Designing an antibody Fv against a BrnT family toxin

The target was a BrnT family toxin from Burkholderiaceae, or possibly one domain of it: MRISFDPGKDVANNVKHGISLAMAAEIDWSDVMARPDTRSDYRELREIGFGFIGDRLYCVVFTQRGETFHVISLRKANMREVQDYAASY

The starting binder was this antibody Fv: VH: EVQLVQSGGDLVQPGGSLRLSCAVSGFDDDDYLMTWVRQAPGRGLEWVSLIGYTDYALYADSVKGRFTISRDNSKNTLYLQMNSLRVEDTAVYYCARDDDDYPYVVAFYYWGQGTLVTVSS VL: DIQMTQSPSALSASVGDRVTITCQASQDSYDSVNWYQQKPGKAPKLLIYDLSNLHTGVPSRFSGGGSGTDFTFTISSLQPEDIATYYCHQLFGEQLTFGQGTKVELK

Modelled complex:
């Protein structure tokens, strides 16, 4: 899976969450559960996805640009999100 | 509602120390970025320091090695320990916090009222 | 070091005028800027985040835009309550940087 990200968003993500957006390349994208991000009115559809890196669940916000996922945000999922993910499978 | 209430401003001599406090209340949940921004009399805003989710801290070059940002989650309080104070550190100091409605950007919606630190002989 | 340079440093305008403030970054961070309003004796107020998004409750006469190193802030029709100093703000590397400010006054 190809990913891209803006360098400024990567710095912001590192400051906020201690995680580089480059780590999104390690997500098992085949198992990502995603839904539209409706929190703001963006020109591109943004999606909120939940997927694993190893045995830890992550929350990734992205937009699909052709065959590339453009990553906007990446963080560890909180306990509620983990529980919601488990209930969906 | 979220409120940031500051305390600890004072008049100190050069070389002295002071600890600023910023008590946070009224928030729902979670990890927030917190920052200190200062403004010398008649001057613009100057970023001082920031503390993130993992207590990772960043500092402006002008204060690095002299100032320490920290927080105590049991008291919901942000601190700025200022050592080796200089006349040019004289300013109103603001604490500020981001909002989880801005998940993709470093921007500060919630601000304290400001506290004056005067460094003078 | 990144620097944010605002132009102009001060301006005078009449009620109803279109006001434009520019902010130029010394390097392209591939990121956007935020804009703050500050009135004397008050804390800054966030108006625009992530280039062009209005904070809730901010009047629609305010707008932001730009790209690369060149960013703009516009008041489409100046109102008396818009008299303030305006700051752009960006994160680049591990430094948060404010522009030097633009004081907006009534003519």
């Amino acid at each position: 899976m190809r990913i891209s990200f803006d360098p400024g968003k990567d710095v912001a993500n590192n400051v906020k969450h201690g995680i580089s957006l480059a780590m999104a390349a390690e997500i098992d994208w085949s198992d990502v559960m995603a839904r539209p991000d409706t929190r703001s009115d963006y020109r591109e559809l943004r999606e909120i996805g939940f997927g694993f890196i190893g045995d830890r669940l992550y929350c990734v916000v992205f937009t699909q640009r052709g065959e590339t996922f453009h990553v906007i945000s990446l963080r560890k999922a909180n306990m509620r999100e983990v529980q919601d993910y488990a209930a969906s499978y | 509602e979220v409120q940031l209430v500051q305390s600890g401003g004072d008049l100190v001599q050069p070389g002295g120390s002071l600890r600023l406090s910023c008590a946070v209340s009224g928030f729902d949940d979670d990890d927030y970025l917190m920052t200190w921004v200062r403004q010398a009399p008649g001057r613009g805003l100057e970023w001082v320091s920031l503390i993130g989710y993992t207590d990772y801290a960043l500092y402006a070059d002008s204060v690095k090695g002299r100032f320490t940002i920290s927080r105590d989650n049991s008291k919901n309080t942000l601190y700025l320990q200022m050592n080796s104070l200089r006349v040019e550190d004289t300013a109103v100091y603001y604490c500020a916090r981001d909002d989880d409605d801005y998940p993709y950007v470093v921007a500060f919606y919630y601000w304290g009222q400001g506290t004056l630190v005067t460094v003078s002989s | 070091d990144i620097q944010m340079t605002q132009s102009p440093s001060a301006l005078s305008a009449s009620v109803g005028d279109r006001v434009t403030i520019t902010c130029q970054a010394s390097q392209d961070s591939y990121d956007s800027v935020n804009w703050y309003q500050q009135k004397p004796g008050k804390a800054p107020k966030l108006l625009i985040y992530d280039l062009s998004n209005l904070h809730t409750g901010v009047p629609s006469r305010f707008s932001g835009g730009g790209s690369g190193t060149d960013f703009t802030f516009t008041i489409s029709s100046l109102q008396p309550e818009d008299i303030a100093t305006y700051y752009c703000h960006q994160l680049f590397g591990e430094q948060l940087t404010f522009g030097q400010g633009t004081k907006v006054e009534l003519k």

The site joined a helical stretch of the target, carrying Lys9, Ala12, Val15, Lys16 and His17, to strand residues Val61, Ile72 and Ser73 and nearby loops. Numbering is sequential along each chain. Binder residues are marked heavy or light, and all others are the target's. Every structure here was predicted, and every verdict on binding was computed from those structures rather than measured. Each design was made from the best so far, the incumbent.

Due to the first swap, heavy Y104G in CDR-H3, the predicted interaction was reinforced. The tyrosine had hydrogen-bonded to Asp37 and rested against Tyr42, Val61, Ile72 and Ser73. Glycine traded all that for a backbone hydrogen bond to Lys9, while the pose shifted and heavy Pro103 reached Val61. Removing the ring may have let the loop settle better. This design became the incumbent.

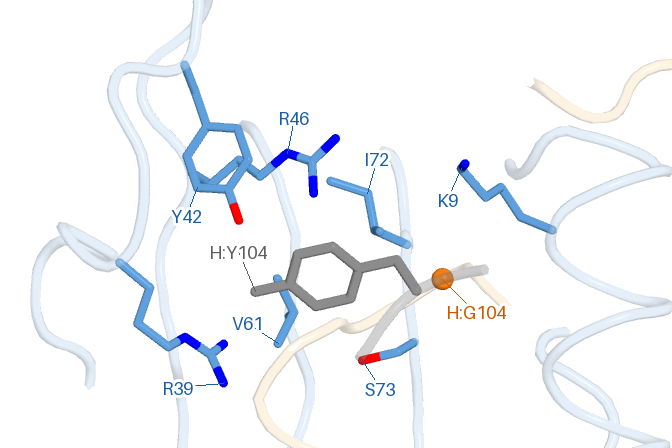
Heavy Y104G is shown with the old side chain gray, the new residue orange, and target residues including Lys9, Tyr42 and Ile72 blue. These views use one predicted model apiece and draw its polar contacts as dashes; a bond that most other predictions lack is treated as absent in the text.

When the binder underwent heavy D29I, heavy Y53K and light S32N, its complex was predicted to form far more readily. In CDR-H2, heavy Lys53 kept the tyrosine's backbone bond to Lys16, adding packing there and a hydrogen bond to His17. Heavy position 29 stayed off the target, and light position 32 only grazed it. Elsewhere, heavy Leu58 met Val15 and heavy Asp99 gained a backbone bond to Lys16. No swap was isolated, and all three were carried forward.

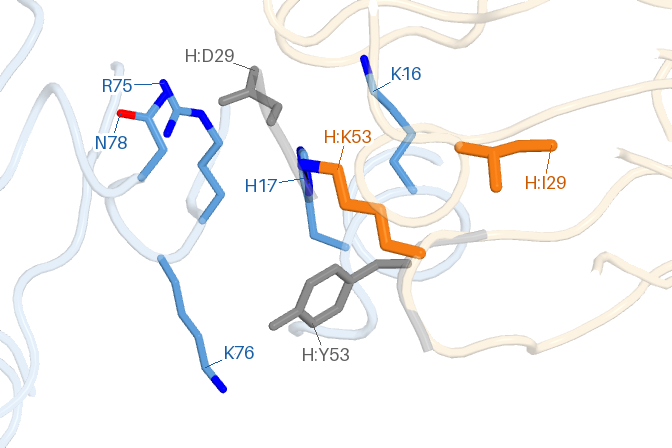
Heavy Y53K and D29I are shown with Lys16, His17 and Arg75.

Heavy G52A, Y56K, P103D and V106I were evaluated next, and gave a tighter predicted binder than the incumbent. Heavy Pro103 had lain against Arg39 and Val61. The aspartate kept Val61, formed a salt bridge with Arg39 and hydrogen-bonded to Ser73, perhaps outweighing the like charge of nearby Asp37. Heavy Ile106 covered Val15 as well as Lys16, while heavy positions 52 and 56 made little or no contact. All four swaps joined the incumbent.

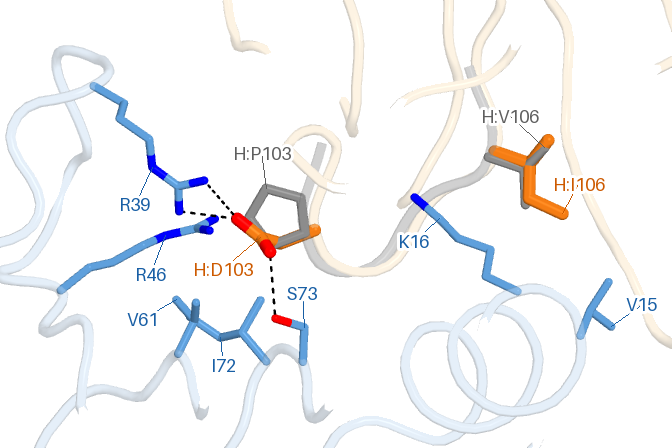
Heavy P103D and V106I are shown with Val15, Lys16, Arg39 and Ser73.

Due to heavy G104V with light L91I and G93H, the modelled interaction was severely undermined. Where glycine had only brushed the target, heavy Val104 pressed on Lys9, Asn13, Ile72 and Ser73. In CDR-L3, light position 91 exchanged Ala12 for Val15. Heavy Asp99 lost its bond to Lys16, and heavy Asp100 left His17 and Arg75 to pair with Lys16, suggesting that added bulk had displaced CDR-H3.

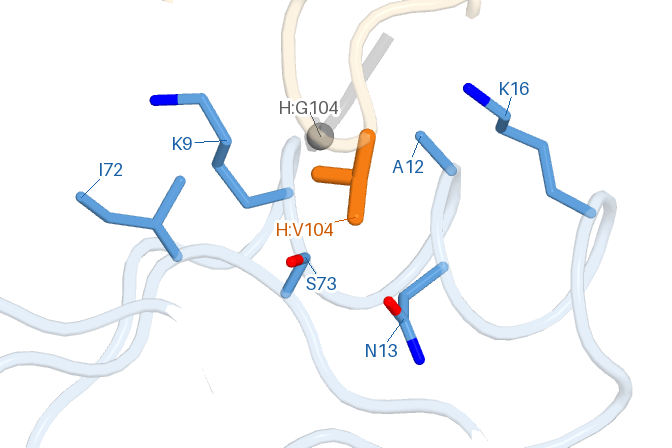
Heavy G104V is shown with Lys9, Asn13, Ile72 and Ser73.

With heavy V105L, the complex was expected to form less readily. Both residues made a backbone bond to Lys16, but with leucine, heavy Asp99 let go of Lys16, and heavy Asp100 of His17 and Arg75. Even a modestly longer side chain apparently disturbed the loop.

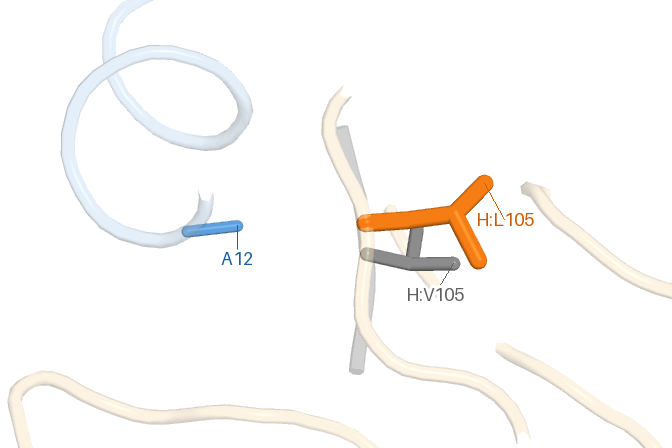
Heavy V105L is shown with Ala12.

Heavy D98K was evaluated alone, and gave a far looser predicted binder. The aspartate had formed a salt bridge with Lys16, so the swap presumably set two positive charges against each other. The variant could not be placed reliably on the target, leaving its contacts unknown.

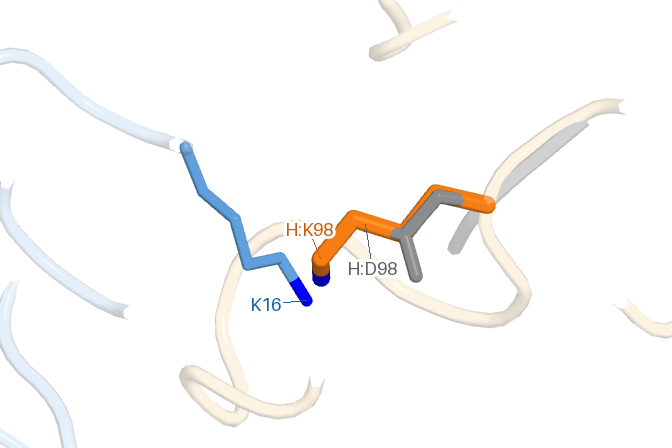
Heavy D98K, laid onto the earlier design's pose, is shown with Lys16.

After heavy Y109D, the predicted interaction was essentially undisturbed. Neither residue at this CDR-H3 position made lasting contact with the target, and the incumbent stayed.

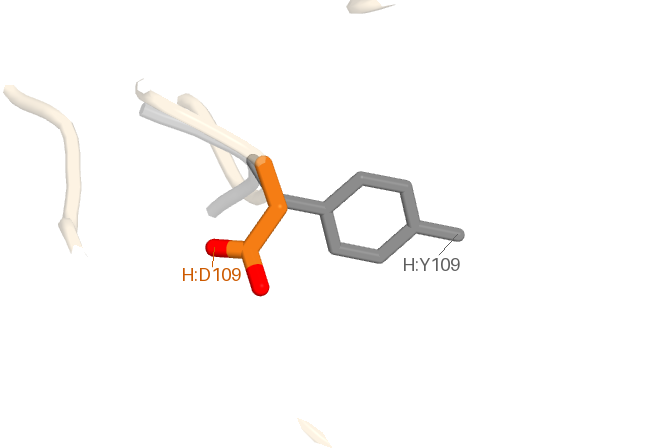
Heavy Y109D is shown with no target residue close enough to draw.

When the binder underwent heavy D103P and G104W with light Y30G and N53S, its complex was predicted to form less readily. The tryptophan spread across Lys9, Arg39, Tyr42, Val61 and Ile72, but proline gave up the Arg39 salt bridge and the Ser73 hydrogen bond. Light Tyr30's packing against Pro7, Gly8 and Val11 vanished, as did light Asn53's against Tyr42. A broad aromatic contact evidently did not compensate.

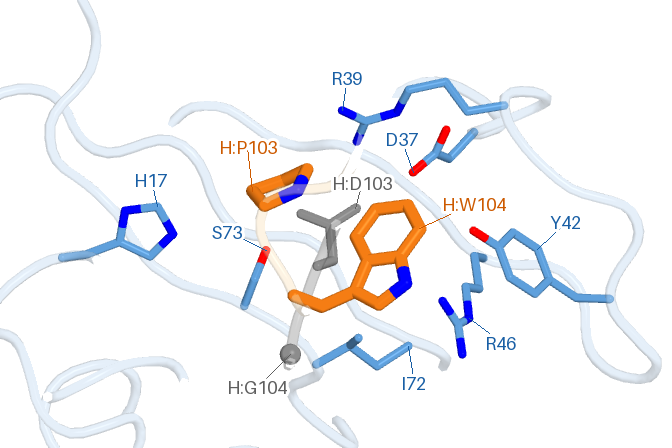
Heavy G104W and D103P are shown with Arg39, Tyr42 and Ile72.

Heavy L33Y and G104D were evaluated with light D50V and G93K, and the result was a far looser predicted binder. Light Asp50 in CDR-L2 had formed salt bridges with Lys9 and Arg46. Valine could not, and heavy Asp104 took them over, while heavy Asp99 and Asp100 lost their contacts. Heavy Tyr33 still met Lys16. Supplying the charge from CDR-H3 may have distorted that loop, though the four swaps could not be separated.

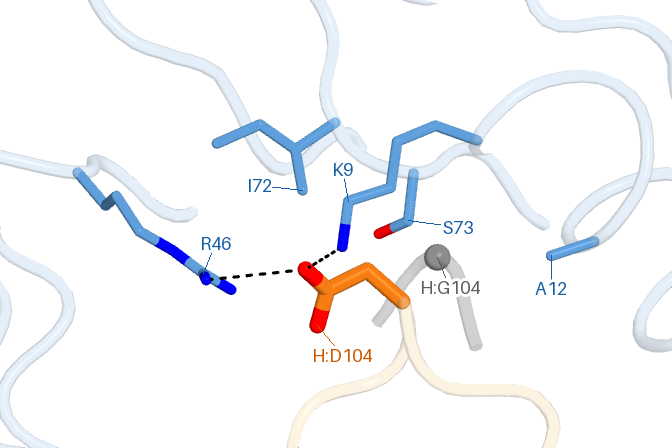
Heavy G104D is shown with Lys9, Arg46 and Ile72.

Due to light L96I in CDR-L3, the computed interaction was undermined. Neither residue consistently touched the target. Heavy Asp100 slipped off His17, but the contacts offered no clear explanation.

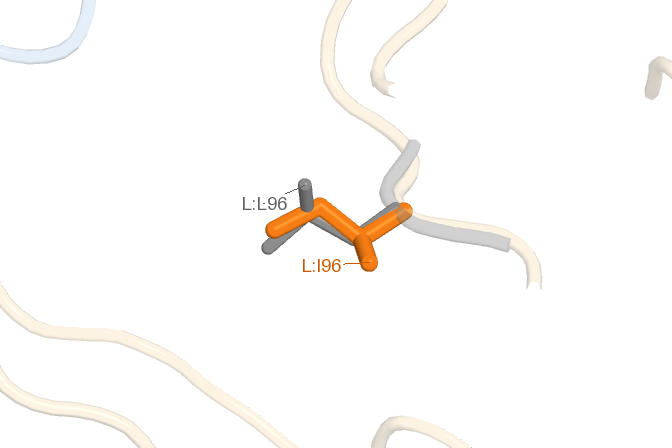
Light L96I is shown with no target residue within drawing range.

With heavy D99W, D101W and D103Y, the complex was expected to form less readily. The backbone bond from heavy position 99 to Lys16 survived. Heavy Asp101 and Asp103, however, had both paired with Arg39, and their aromatic replacements lay against it without balancing its charge. That arginine seemed better served by carboxylates.

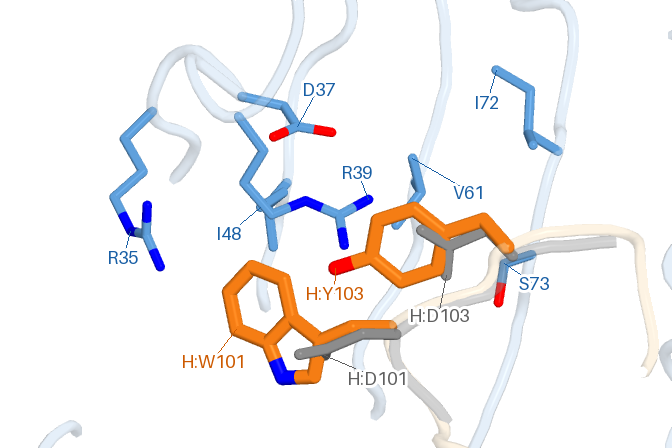
Heavy D103Y and D101W are shown with Arg39, Ile48, Val61 and Ser73.

Heavy K53A, D103P and G104W were evaluated with light Y30G, and predicted binding was far looser than the incumbent's. Alanine lost the lysine's hydrogen bond to His17, proline lost the Arg39 salt bridge, and light Gly30 left the target. Although the tryptophan reached Lys9, Tyr42, Arg46 and Ile72, heavy Asp99 and Asp100 again lost contacts. The losses probably added up.

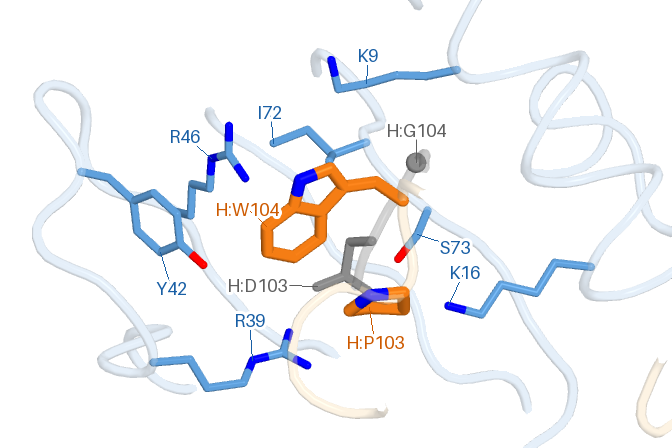
Heavy D103P and G104W are shown with Lys9, Arg39, Tyr42 and Arg46.

Due to heavy L33Y and T54V with light G93A, the predicted interaction was greatly weakened. In CDR-H1, heavy Tyr33 lay against Lys16 as leucine had. Heavy Val54 made firmer contact with His17, and light Ala93 lost a faint touch on Val11. Heavy Asp99 and Asp100 came away from their partners, so crowding near Lys16 and His17 was a possible cause.

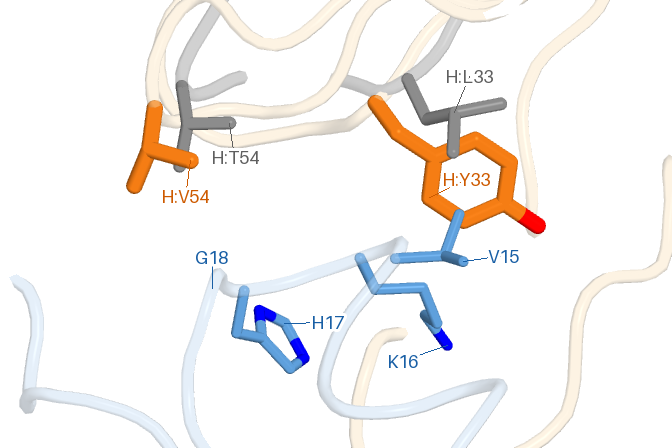
Heavy L33Y and T54V are shown with Val15, Lys16, His17 and Gly18.

When the binder underwent heavy A52Y with light Y30L and G93L, its complex was predicted to form far less readily. Where alanine had skimmed Val15 and Lys16, heavy Tyr52 pressed against both and hydrogen-bonded to the Val15 backbone. Light Leu30 only grazed Pro7 and Gly8. The pose shifted, and heavy Leu58, Asp99 and Asp100 lost contacts with the helix, perhaps because the new ring needed too much room.

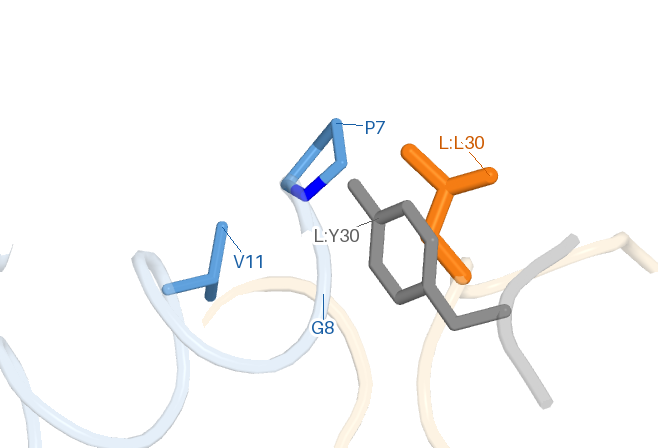
Light Y30L is shown with Pro7, Gly8 and Val11.

Light Y30S was evaluated alone, and gave about as tight a predicted binder as the incumbent, which stayed. Serine kept Gly8 but lost Pro7 and Val11. This CDR-L1 ring therefore looked dispensable, and its removal alone was unlikely to explain the earlier declines.

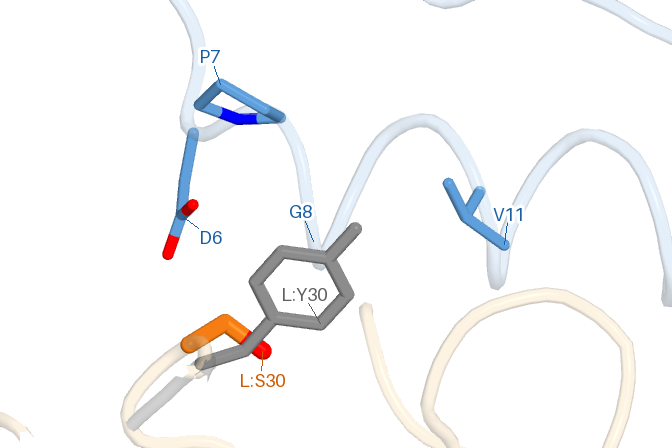
Light Y30S is shown with Asp6, Pro7, Gly8 and Val11.

After heavy Y102F with light D50E, L91M and G93S, the modelled interaction was about the same. Heavy Phe102 kept the backbone bond to Lys16, and light Glu50 kept the salt bridges to Lys9 and Arg46. Light Met91 covered Ala12 and Val15 instead of Val11 and Ala12. The chemistry was largely conserved, and the incumbent remained.

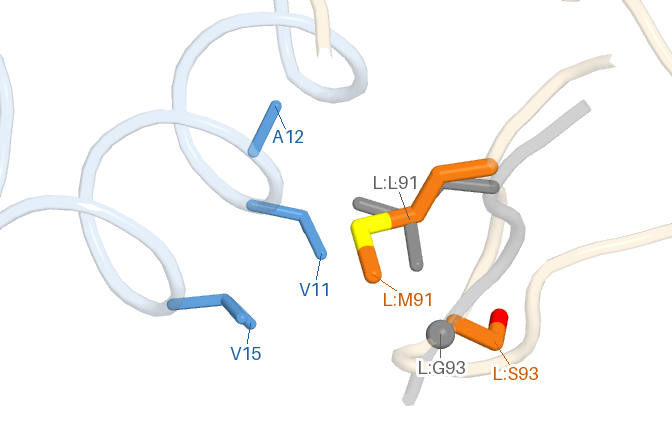
Light L91M and G93S are shown with Val11, Ala12 and Val15.

With heavy I106A, the complex was expected to form far less readily. Isoleucine had nestled against Val15 and Lys16, whereas alanine scarcely reached Lys16, and light Tyr30 and Leu91 also lost Val11. This lone swap pointed to a need for hydrophobic bulk against the helix.

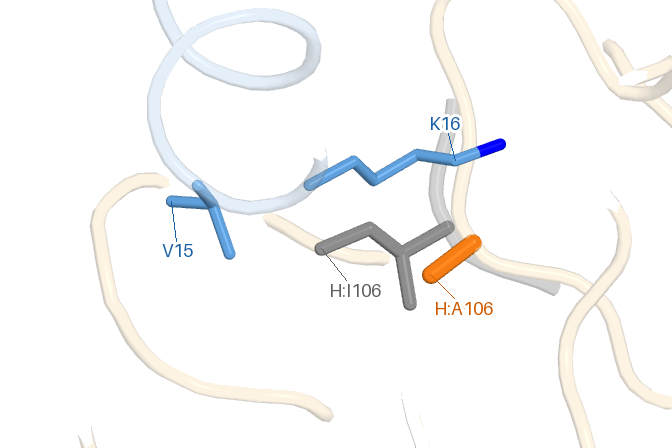
Heavy I106A is shown with Val15 and Lys16.

Heavy L33V, A52H and I106L were evaluated with light L91Y, and gave a far looser predicted binder. Heavy Val33 and Leu106 kept their predecessors' partners, heavy His52 leaned on Val15, and light Tyr91 held Ala12 but lost Val11. Heavy Asp100 lost its packing and heavy Asp101 its salt bridge, possibly because the new rings changed how the helix sat.

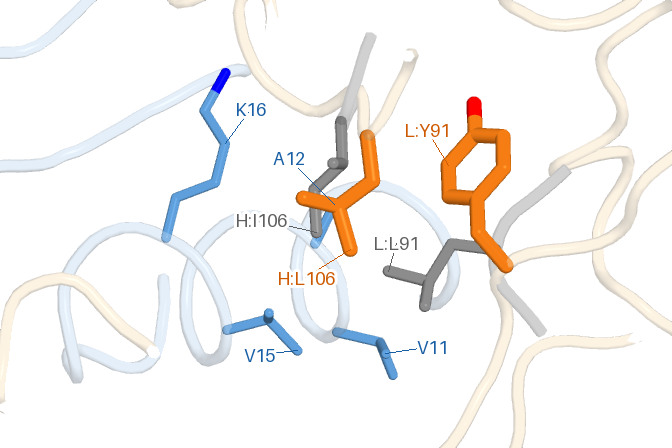
Heavy I106L and light L91Y are shown with Val11, Ala12, Val15 and Lys16.

The best design overall was the third, carrying heavy D29I, G52A, Y53K, Y56K, P103D, Y104G and V106I with light S32N. Its interface was confidently modelled, and it was predicted to bind far better than the start: VH: EVQLVQSGGDLVQPGGSLRLSCAVSGFDIDDYLMTWVRQAPGRGLEWVSLIAKTDKALYADSVKGRFTISRDNSKNTLYLQMNSLRVEDTAVYYCARDDDDYDGVIAFYYWGQGTLVTVSS VL: DIQMTQSPSALSASVGDRVTITCQASQDSYDNVNWYQQKPGKAPKLLIYDLSNLHTGVPSRFSGGGSGTDFTFTISSLQPEDIATYYCHQLFGEQLTFGQGTKVELK

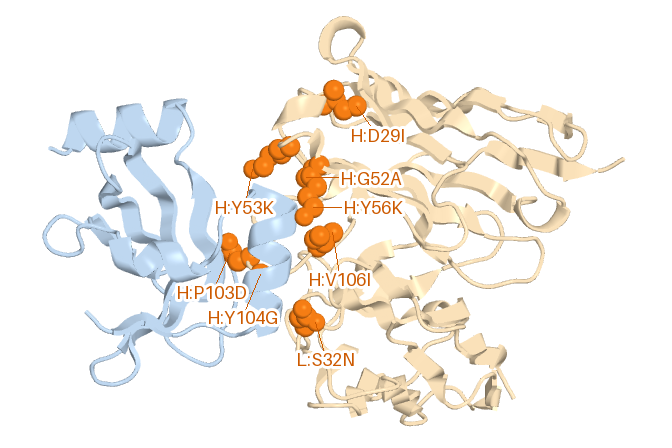
The final complex is shown with the target pale blue, the binder pale orange and the side chains that differ from the start as orange spheres.

The predictions favored a binder built around Lys16, with an acid at heavy position 98, backbone hydrogen bonds from heavy positions 99, 102 and 105, and a substantial aliphatic side chain at heavy position 106 that also covered Val15. On the less direct evidence of combined swaps, they favored acids at heavy positions 101 and 103 for Arg39, an acid at light position 50 for Lys9 and Arg46, a hydrogen-bonding lysine at heavy position 53 for His17, and leucine or methionine at light position 91.

They also favored keeping glycine at heavy position 104, valine at heavy position 105 and leucine at light position 96, while light position 30 tolerated serine. They went against reversing the charge facing Lys16, trimming heavy Ile106 to alanine, and designs with rings at heavy positions 33 or 52. Larger side chains often gained contacts of their own while CDR-H3 lost others, so the models favored preserving the fit of that whole acidic loop.